User: How can a helical minibinder grip the helices of Shewanella FliT, the flagellar chaperone for FliD, where greasy side chains lie among charged and polar ones?

Target: MHHSQINTQNVVSTLDSLNEQMNEIIRQVTTLSIDNENIDFLVLKLQEFVGQRQLLLEALVADEQFVDRDYLQLQFSLTQACTEKANVFLLDRQALLHAGSNSQRHINVYKSIDANR

Starting binder: MKRSKRIRKLLKKAEKKIKKAKKWFEEAFKKDKKGNPETIIEIYKILGKVYFKIDEEILKEALEELEEEKKK

A model of the two together, with the target as the first chain:
Amino acid sequence: MHHSQINTQNVVSTLDSLNEQMNEIIRQVTTLSIDNENIDFLVLKLQEFVGQRQLLLEALVADEQFVDRDYLQLQFSLTQACTEKANVFLLDRQALLHAGSNSQRHINVYKSIDANR
Amino acid sequence: MKRSKRIRKLLKKAEKKIKKAKKWFEEAFKKDKKGNPETIIEIYKILGKVYFKIDEEILKEALEELEEEKKK
Repeated sequence: MHHSQINTQNVVSTLDSLNEQMNEIIRQVTTLSIDNENIDFLVLKLQEFVGQRQLLLEALVADEQFVDRDYLQLQFSLTQACTEKANVFLLDRQALLHAGSNSQRHINVYKSIDANR
Repeated sequence: MKRSKRIRKLLKKAEKKIKKAKKWFEEAFKKDKKGNPETIIEIYKILGKVYFKIDEEILKEALEELEEEKKK
């Protein structure tokens, strides 16, 4: 019958919702100040959504009846975007951490900005 | 027909890596619950280098398998 397609539609709908929620959390974490008290909660929710998304992606890939190449390509592109956002965030936060523990680096950044005038 | 042995192997590898990543996440979060930048960096390393990369690998393999089936 069509139980596999109904279950697959639920998986697709849930993945779409998880992608939206993940993107919103990533946006919030990226724009909030480092000392914002809500970051711990947002990061916990982000890990939870990423884990749920991973399980659903595994279910789609394991489903031999799911042959929608366009949807798999969409999810691949969305995942690559998430990877890039995580890498950019990592580089930003690593730079802030190094600037905090090395005040000479922080001073050099200011000097570089002045020179570009 | 049946998803390839390569995909089943990748899914088993993914399960092991995710289990380790969950443990790594929990240990990092227990050490510092104040939103410390070092903790946030570790969490994003786990998300980017483990979770999203695993997702990319299994999706890429499934796309390649569908393309190979089309050529048969």

Reply: It has to cover nonpolar surface without leaving polar groups stranded. Its second helix makes most of the starting contacts, helped by the first. All structures and binding effects here are computed predictions, not measurements.

User: What does Phe52→Leu do in the binder's second helix?

Reply: The predicted effect is negative. Phe52 nestles among the target's Met22, Val50, Thr79, Cys82 and Thr83. Leucine misses Met22 and Val50, suggesting it underfills the pocket. The starting sequence remains the working design.

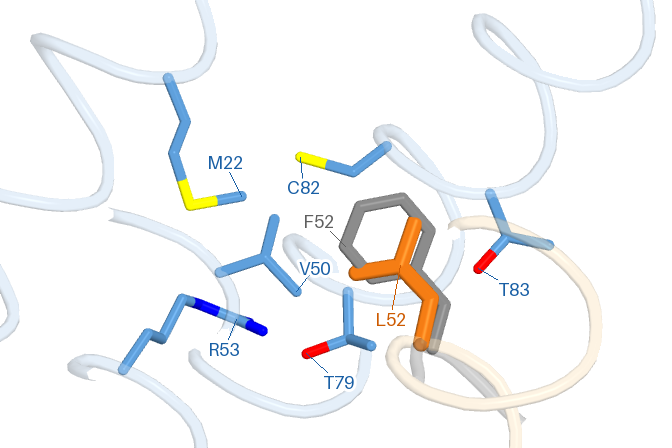
Phe52→Leu near target Met22, Val50 and Cys82, with the old side chain gray, the new orange and target residues blue. Here and below, any dashes link polar atoms that lie close in one sampled model; the text follows the consensus of the predictions, so the two can differ.

User: And Arg3→Met + Gly35→Ser + Leu47→Glu + Glu67→Arg?

Reply: This candidate scores far below the working design, with no reliable binding arrangement. Arg3 originally hydrogen-bonds to the target's backbone, loop residue Gly35 bonds to its Asp40, Leu47 touches its Leu46 and Val50, and Glu67 pairs with its Arg69. Lost bonds or misplaced charges could each be responsible.

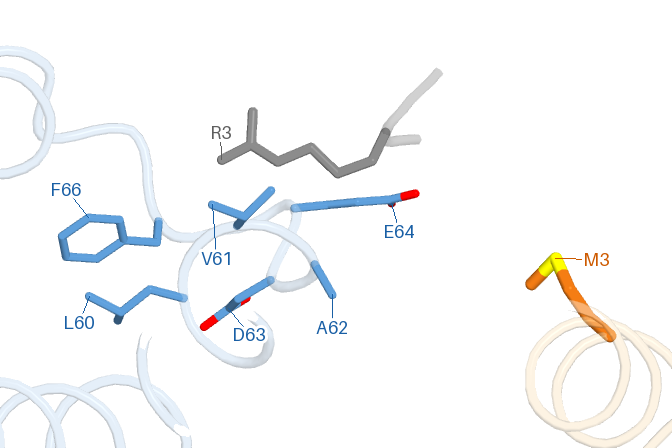
Arg3→Met, overlaid on the earlier pose, near target Val61, Asp63 and Phe66.

User: What about Asp55→Gln?

Reply: It brings a predicted gain and enters the working design. Aspartate forms a salt bridge with target Arg53. The longer, neutral glutamine hydrogen-bonds to the target's Arg53, Gln54 and Val50 backbone, still touching Leu57. That network apparently outweighs the charge pair.

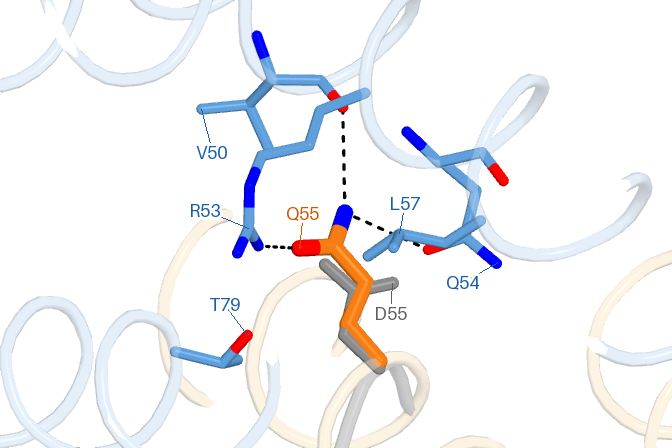
Asp55→Gln beside target Val50, Arg53 and Gln54.

User: How does Tyr44→Arg fare?

Reply: The predicted loss is large. Tyr44 covers a nonpolar target patch comprising Val29, Val43, Leu46, Ala86, Phe89 and Leu90. Arginine keeps only Phe89 from that set and approaches the target's positive Arg93, probably adding repulsion to poorer packing.

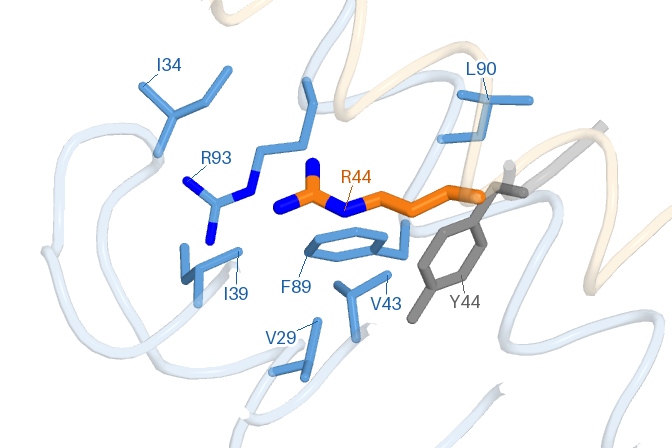
Tyr44→Arg near target Val43, Phe89 and Arg93.

User: And Ser4→Lys + Leu11→Ile + Pro37→Val + Tyr44→Arg?

Reply: The predicted effect is strongly negative. The binder shifts, and Arg44 leaves the nonpolar patch for target Leu44 and Gln47. Lys4 lacks serine's hydrogen bond to target Glu64, while positions 11 and 37 change little. Abandoning the patch is a plausible cause.

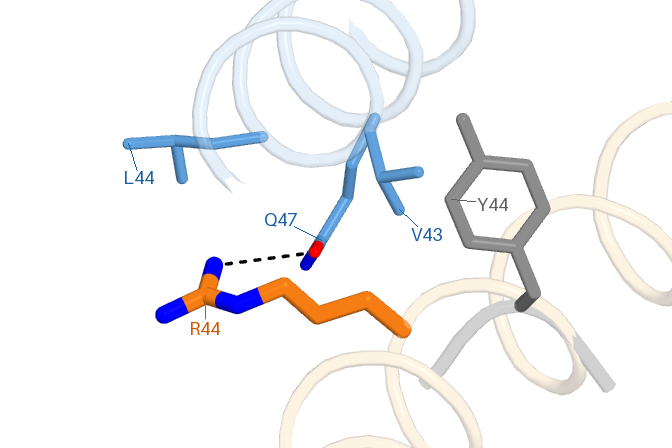
Tyr44→Arg near target Leu44 and Gln47, with the old binder overlaid on the new pose.

User: What happens with Lys34→Ala + Gly35→Ala + Phe52→Leu + Gln55→Met?

Reply: It falls far below the working design. Methionine cannot reproduce Gln55's hydrogen bonds, Leu52 misses target Met22, and the loop loses its bond to target Asp40. Position 34 makes only glancing contact either way. The losses may add up.

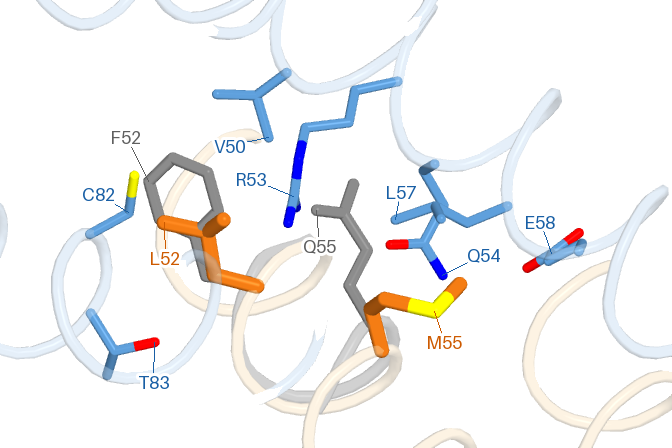
Phe52→Leu + Gln55→Met near target Val50, Arg53, Gln54 and Cys82.

User: What about Lys45→Met + Lys49→Leu + Glu56→Leu?

Reply: The predicted effect is positive, and all three join the working design. The binder repositions. Lys45 touches only target Leu90, whereas methionine also reaches Val43, Leu46, Ala86 and Phe89. Leu49 engages the target around Ala86 and Asn87, where lysine has no lasting partner. Leu56 retains target Phe76, Thr79 and Gln80 but drops a hydrogen bond to Thr83. Broader nonpolar coverage probably helps, though no mutation is isolated.

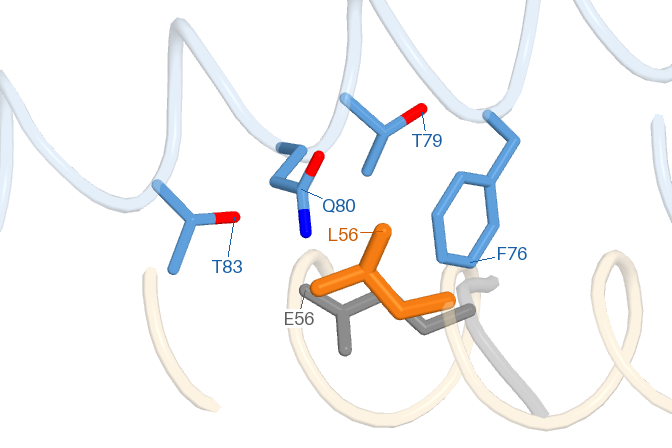
Glu56→Leu beside target Phe76, Thr79, Gln80 and Thr83.

User: And Tyr51→His + Leu56→Phe + Ile58→Pro + Leu63→Asn?

Reply: A large predicted loss follows, and the binder's placement becomes uncertain. All four original residues touch the target, Ile58 at Leu57 and Glu58. Proline there could disrupt the binder's helix, while the more polar His51 and Asn63 may weaken packing.

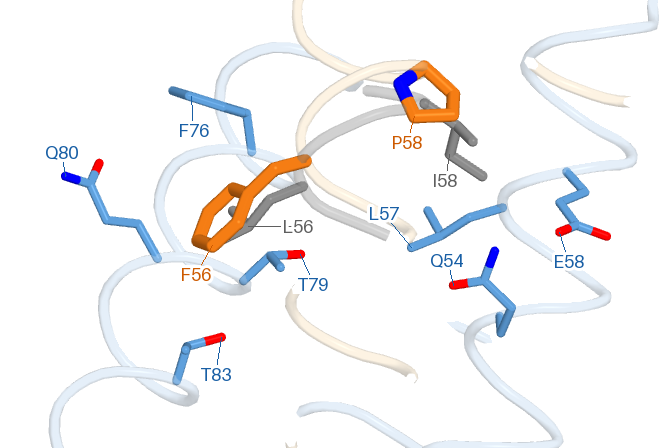
Leu56→Phe + Ile58→Pro near target Leu57, Glu58 and Phe76.

User: How about Ile40→Ser + Ile43→Val + Leu47→Phe + Leu56→Phe?

Reply: The predicted effect is neutral, so the working design stands. Binder positions 40 and 43 now lack persistent contacts, and either residue at 47 touches target Gln47. Phe56 keeps target Phe76 and Gln80 but loses Thr79, so the extra bulk apparently adds little.

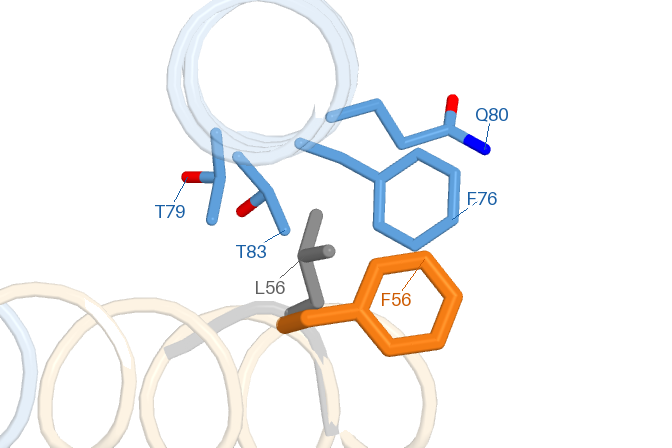
Leu56→Phe beside target Phe76, Thr79 and Gln80.

User: What does Glu42→Gln do alone?

Reply: It scores level with the working design and is not kept. Glutamine retains target Leu90 and loses Gln94. The charge seems dispensable here.

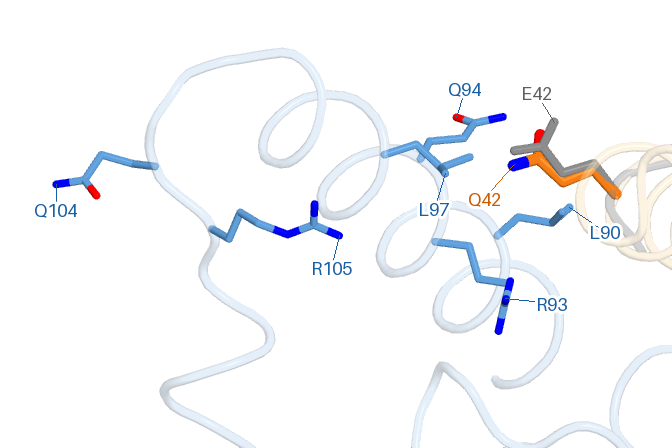
Glu42→Gln near target Leu90, Arg93 and Gln94.

User: And Lys2→Asn + Leu11→Ile + Thr39→Lys + Leu63→Ile?

Reply: There is no clear predicted change. Position 2 stays uninvolved, and Ile11 preserves contact with target Glu58. Lys39 approaches the target's similarly charged Arg105, and Ile63 loses target Phe76 while keeping Arg69, Leu72 and Gln73. Together these appear tolerable.

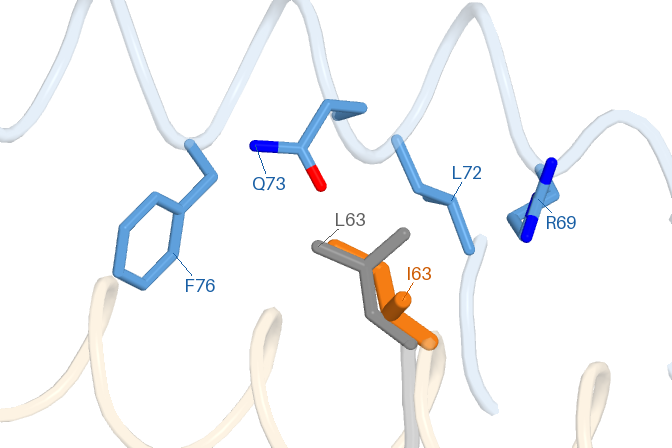
Leu63→Ile among target Arg69, Leu72, Gln73 and Phe76.

User: What about Glu15→Gln + Glu27→Arg + Glu42→Gln?

Reply: The candidate scores about the same as the working design. Gln15 adds a hydrogen bond to target Glu58, position 27 stays out of contact, and Gln42 trades target Gln94 for Arg93. The new bond may be too exposed to water to matter.

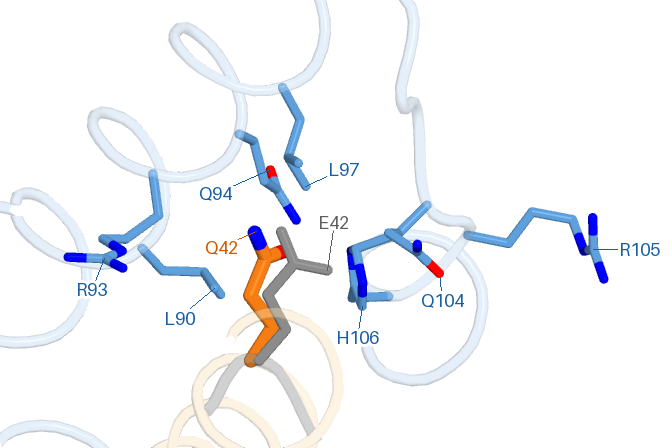
Glu42→Gln near target Leu90, Arg93 and Gln94.

User: And Leu11→Arg + Trp24→Asn + Phe52→Tyr + Leu56→Gln?

Reply: This gives a predicted loss. Arg11 gains a salt bridge to target Glu58 and Gln56 a hydrogen bond to target Thr83, but Asn24 forfeits tryptophan's contact with target Val109. Tyr52 keeps phenylalanine's neighbors while bringing a hydroxyl to a largely nonpolar pocket. The added polar groups may not repay the cost of shedding water.

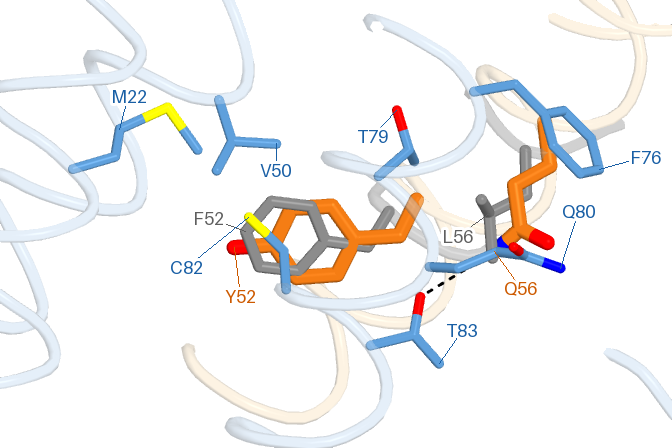
Phe52→Tyr + Leu56→Gln near target Met22, Phe76 and Thr83.

User: How does Lys17→Arg + Glu42→Lys + Leu49→Phe + Phe52→Leu fare?

Reply: The predicted effect is negligible, and the working design is unchanged. Arg17 forms a salt bridge with target Asp114, Lys42 disengages, and Phe49 keeps leucine's partners. Leu52 loses target Met22 and Thr79. The other mutations or the shifted pose may offset that, but the contacts don't settle it.

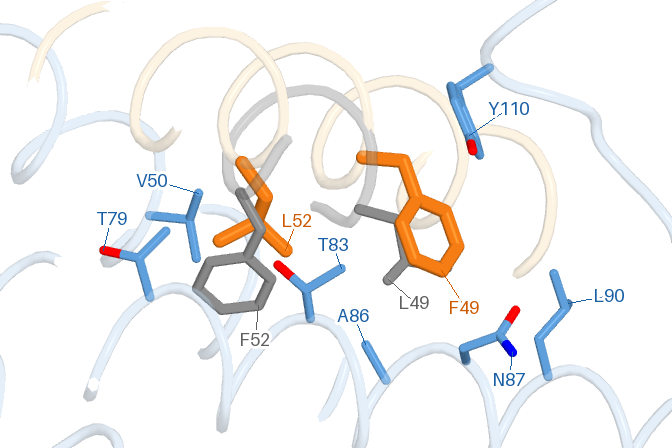
Phe52→Leu + Leu49→Phe near target Val50, Thr83 and Ala86.

User: What about Glu42→Gln + Tyr44→Arg + Gly48→Ile + Ile54→Ser?

Reply: It scores above the working design and replaces it. Ile48 fills space against target Leu46 and Gln47, where glycine has no side chain. Ser54 hydrogen-bonds to target Gln54, which isoleucine only grazes, and Gln42 adds contact with target Arg93.

Since the earlier shift, Tyr44 faces the target's Val43, Leu44 and Gln47, with Met45 covering much of its former patch. Arginine keeps Val43 and Leu44 and hydrogen-bonds to Gln47. That may explain why it is now tolerated, though the credit cannot be divided.

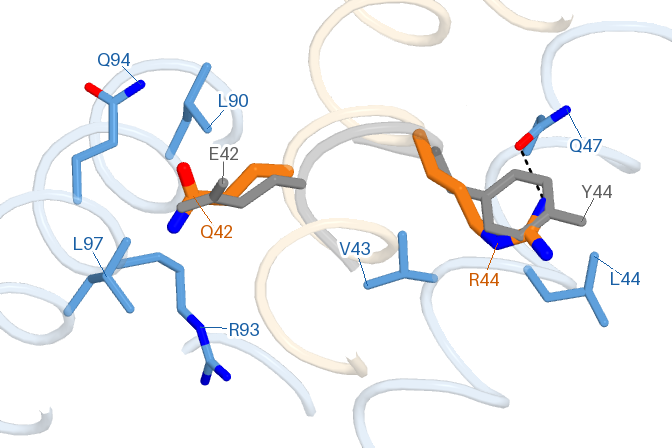
Glu42→Gln + Tyr44→Arg near target Leu44, Gln47 and Arg93.

User: And Met45→Leu?

Reply: Predicted binding is essentially unchanged, so methionine stays. Leucine holds target Val43 and Phe89 and exchanges Ala86 for Leu90, suggesting either nonpolar shape serves.

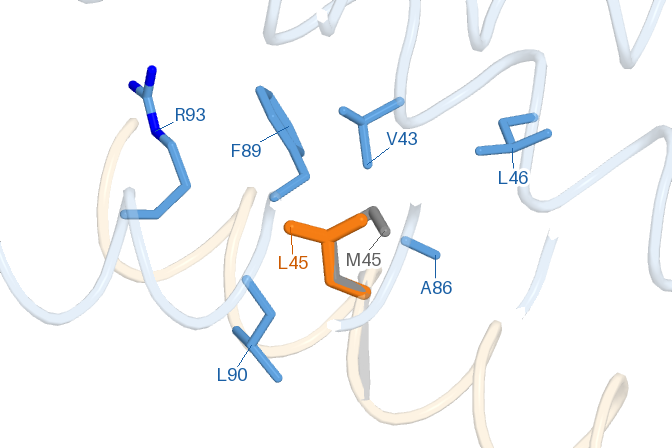
Met45→Leu among target Val43, Ala86, Phe89 and Leu90.

User: Which design is best overall?

Reply: The one carrying Glu42→Gln + Tyr44→Arg + Lys45→Met + Gly48→Ile + Lys49→Leu + Ile54→Ser + Asp55→Gln + Glu56→Leu. It scores far above the start, with a confidently predicted interface.

Its sequence: MKRSKRIRKLLKKAEKKIKKAKKWFEEAFKKDKKGNPETIIQIRMILILVYFKSQLEILKEALEELEEEKKK

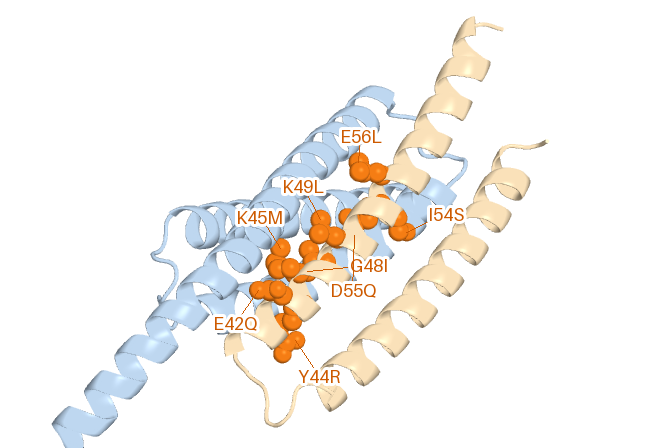
The final complex, with the target pale blue, the binder pale orange and mutated side chains as orange spheres.

User: What does this target want from a binder?

Reply: The predictions favor a nonpolar stripe along the binder's second helix: methionine or leucine at 45 against target Val43 and Phe89, phenylalanine at 52 reaching target Met22, and hydrophobic residues at 48, 49 and 56, though those three improve only in combinations. Binder Ile58, Leu59 and Leu63 continue the stripe toward target Leu57 and Phe76.

Alongside it, they favor hydrogen bonding, most clearly from Gln55 to the target's Val50 backbone, Arg53 and Gln54. Ser54 and Arg44 fit that pattern, while Arg3 and Glu67 provide polar contacts at one end.

They argue against stripping Gln55's hydrogen bonds, shrinking Phe52 without compensation, and probably placing proline within the binding helix. Above all, they disfavor arginine at 44 unless another side chain covers the nonpolar patch around target Phe89.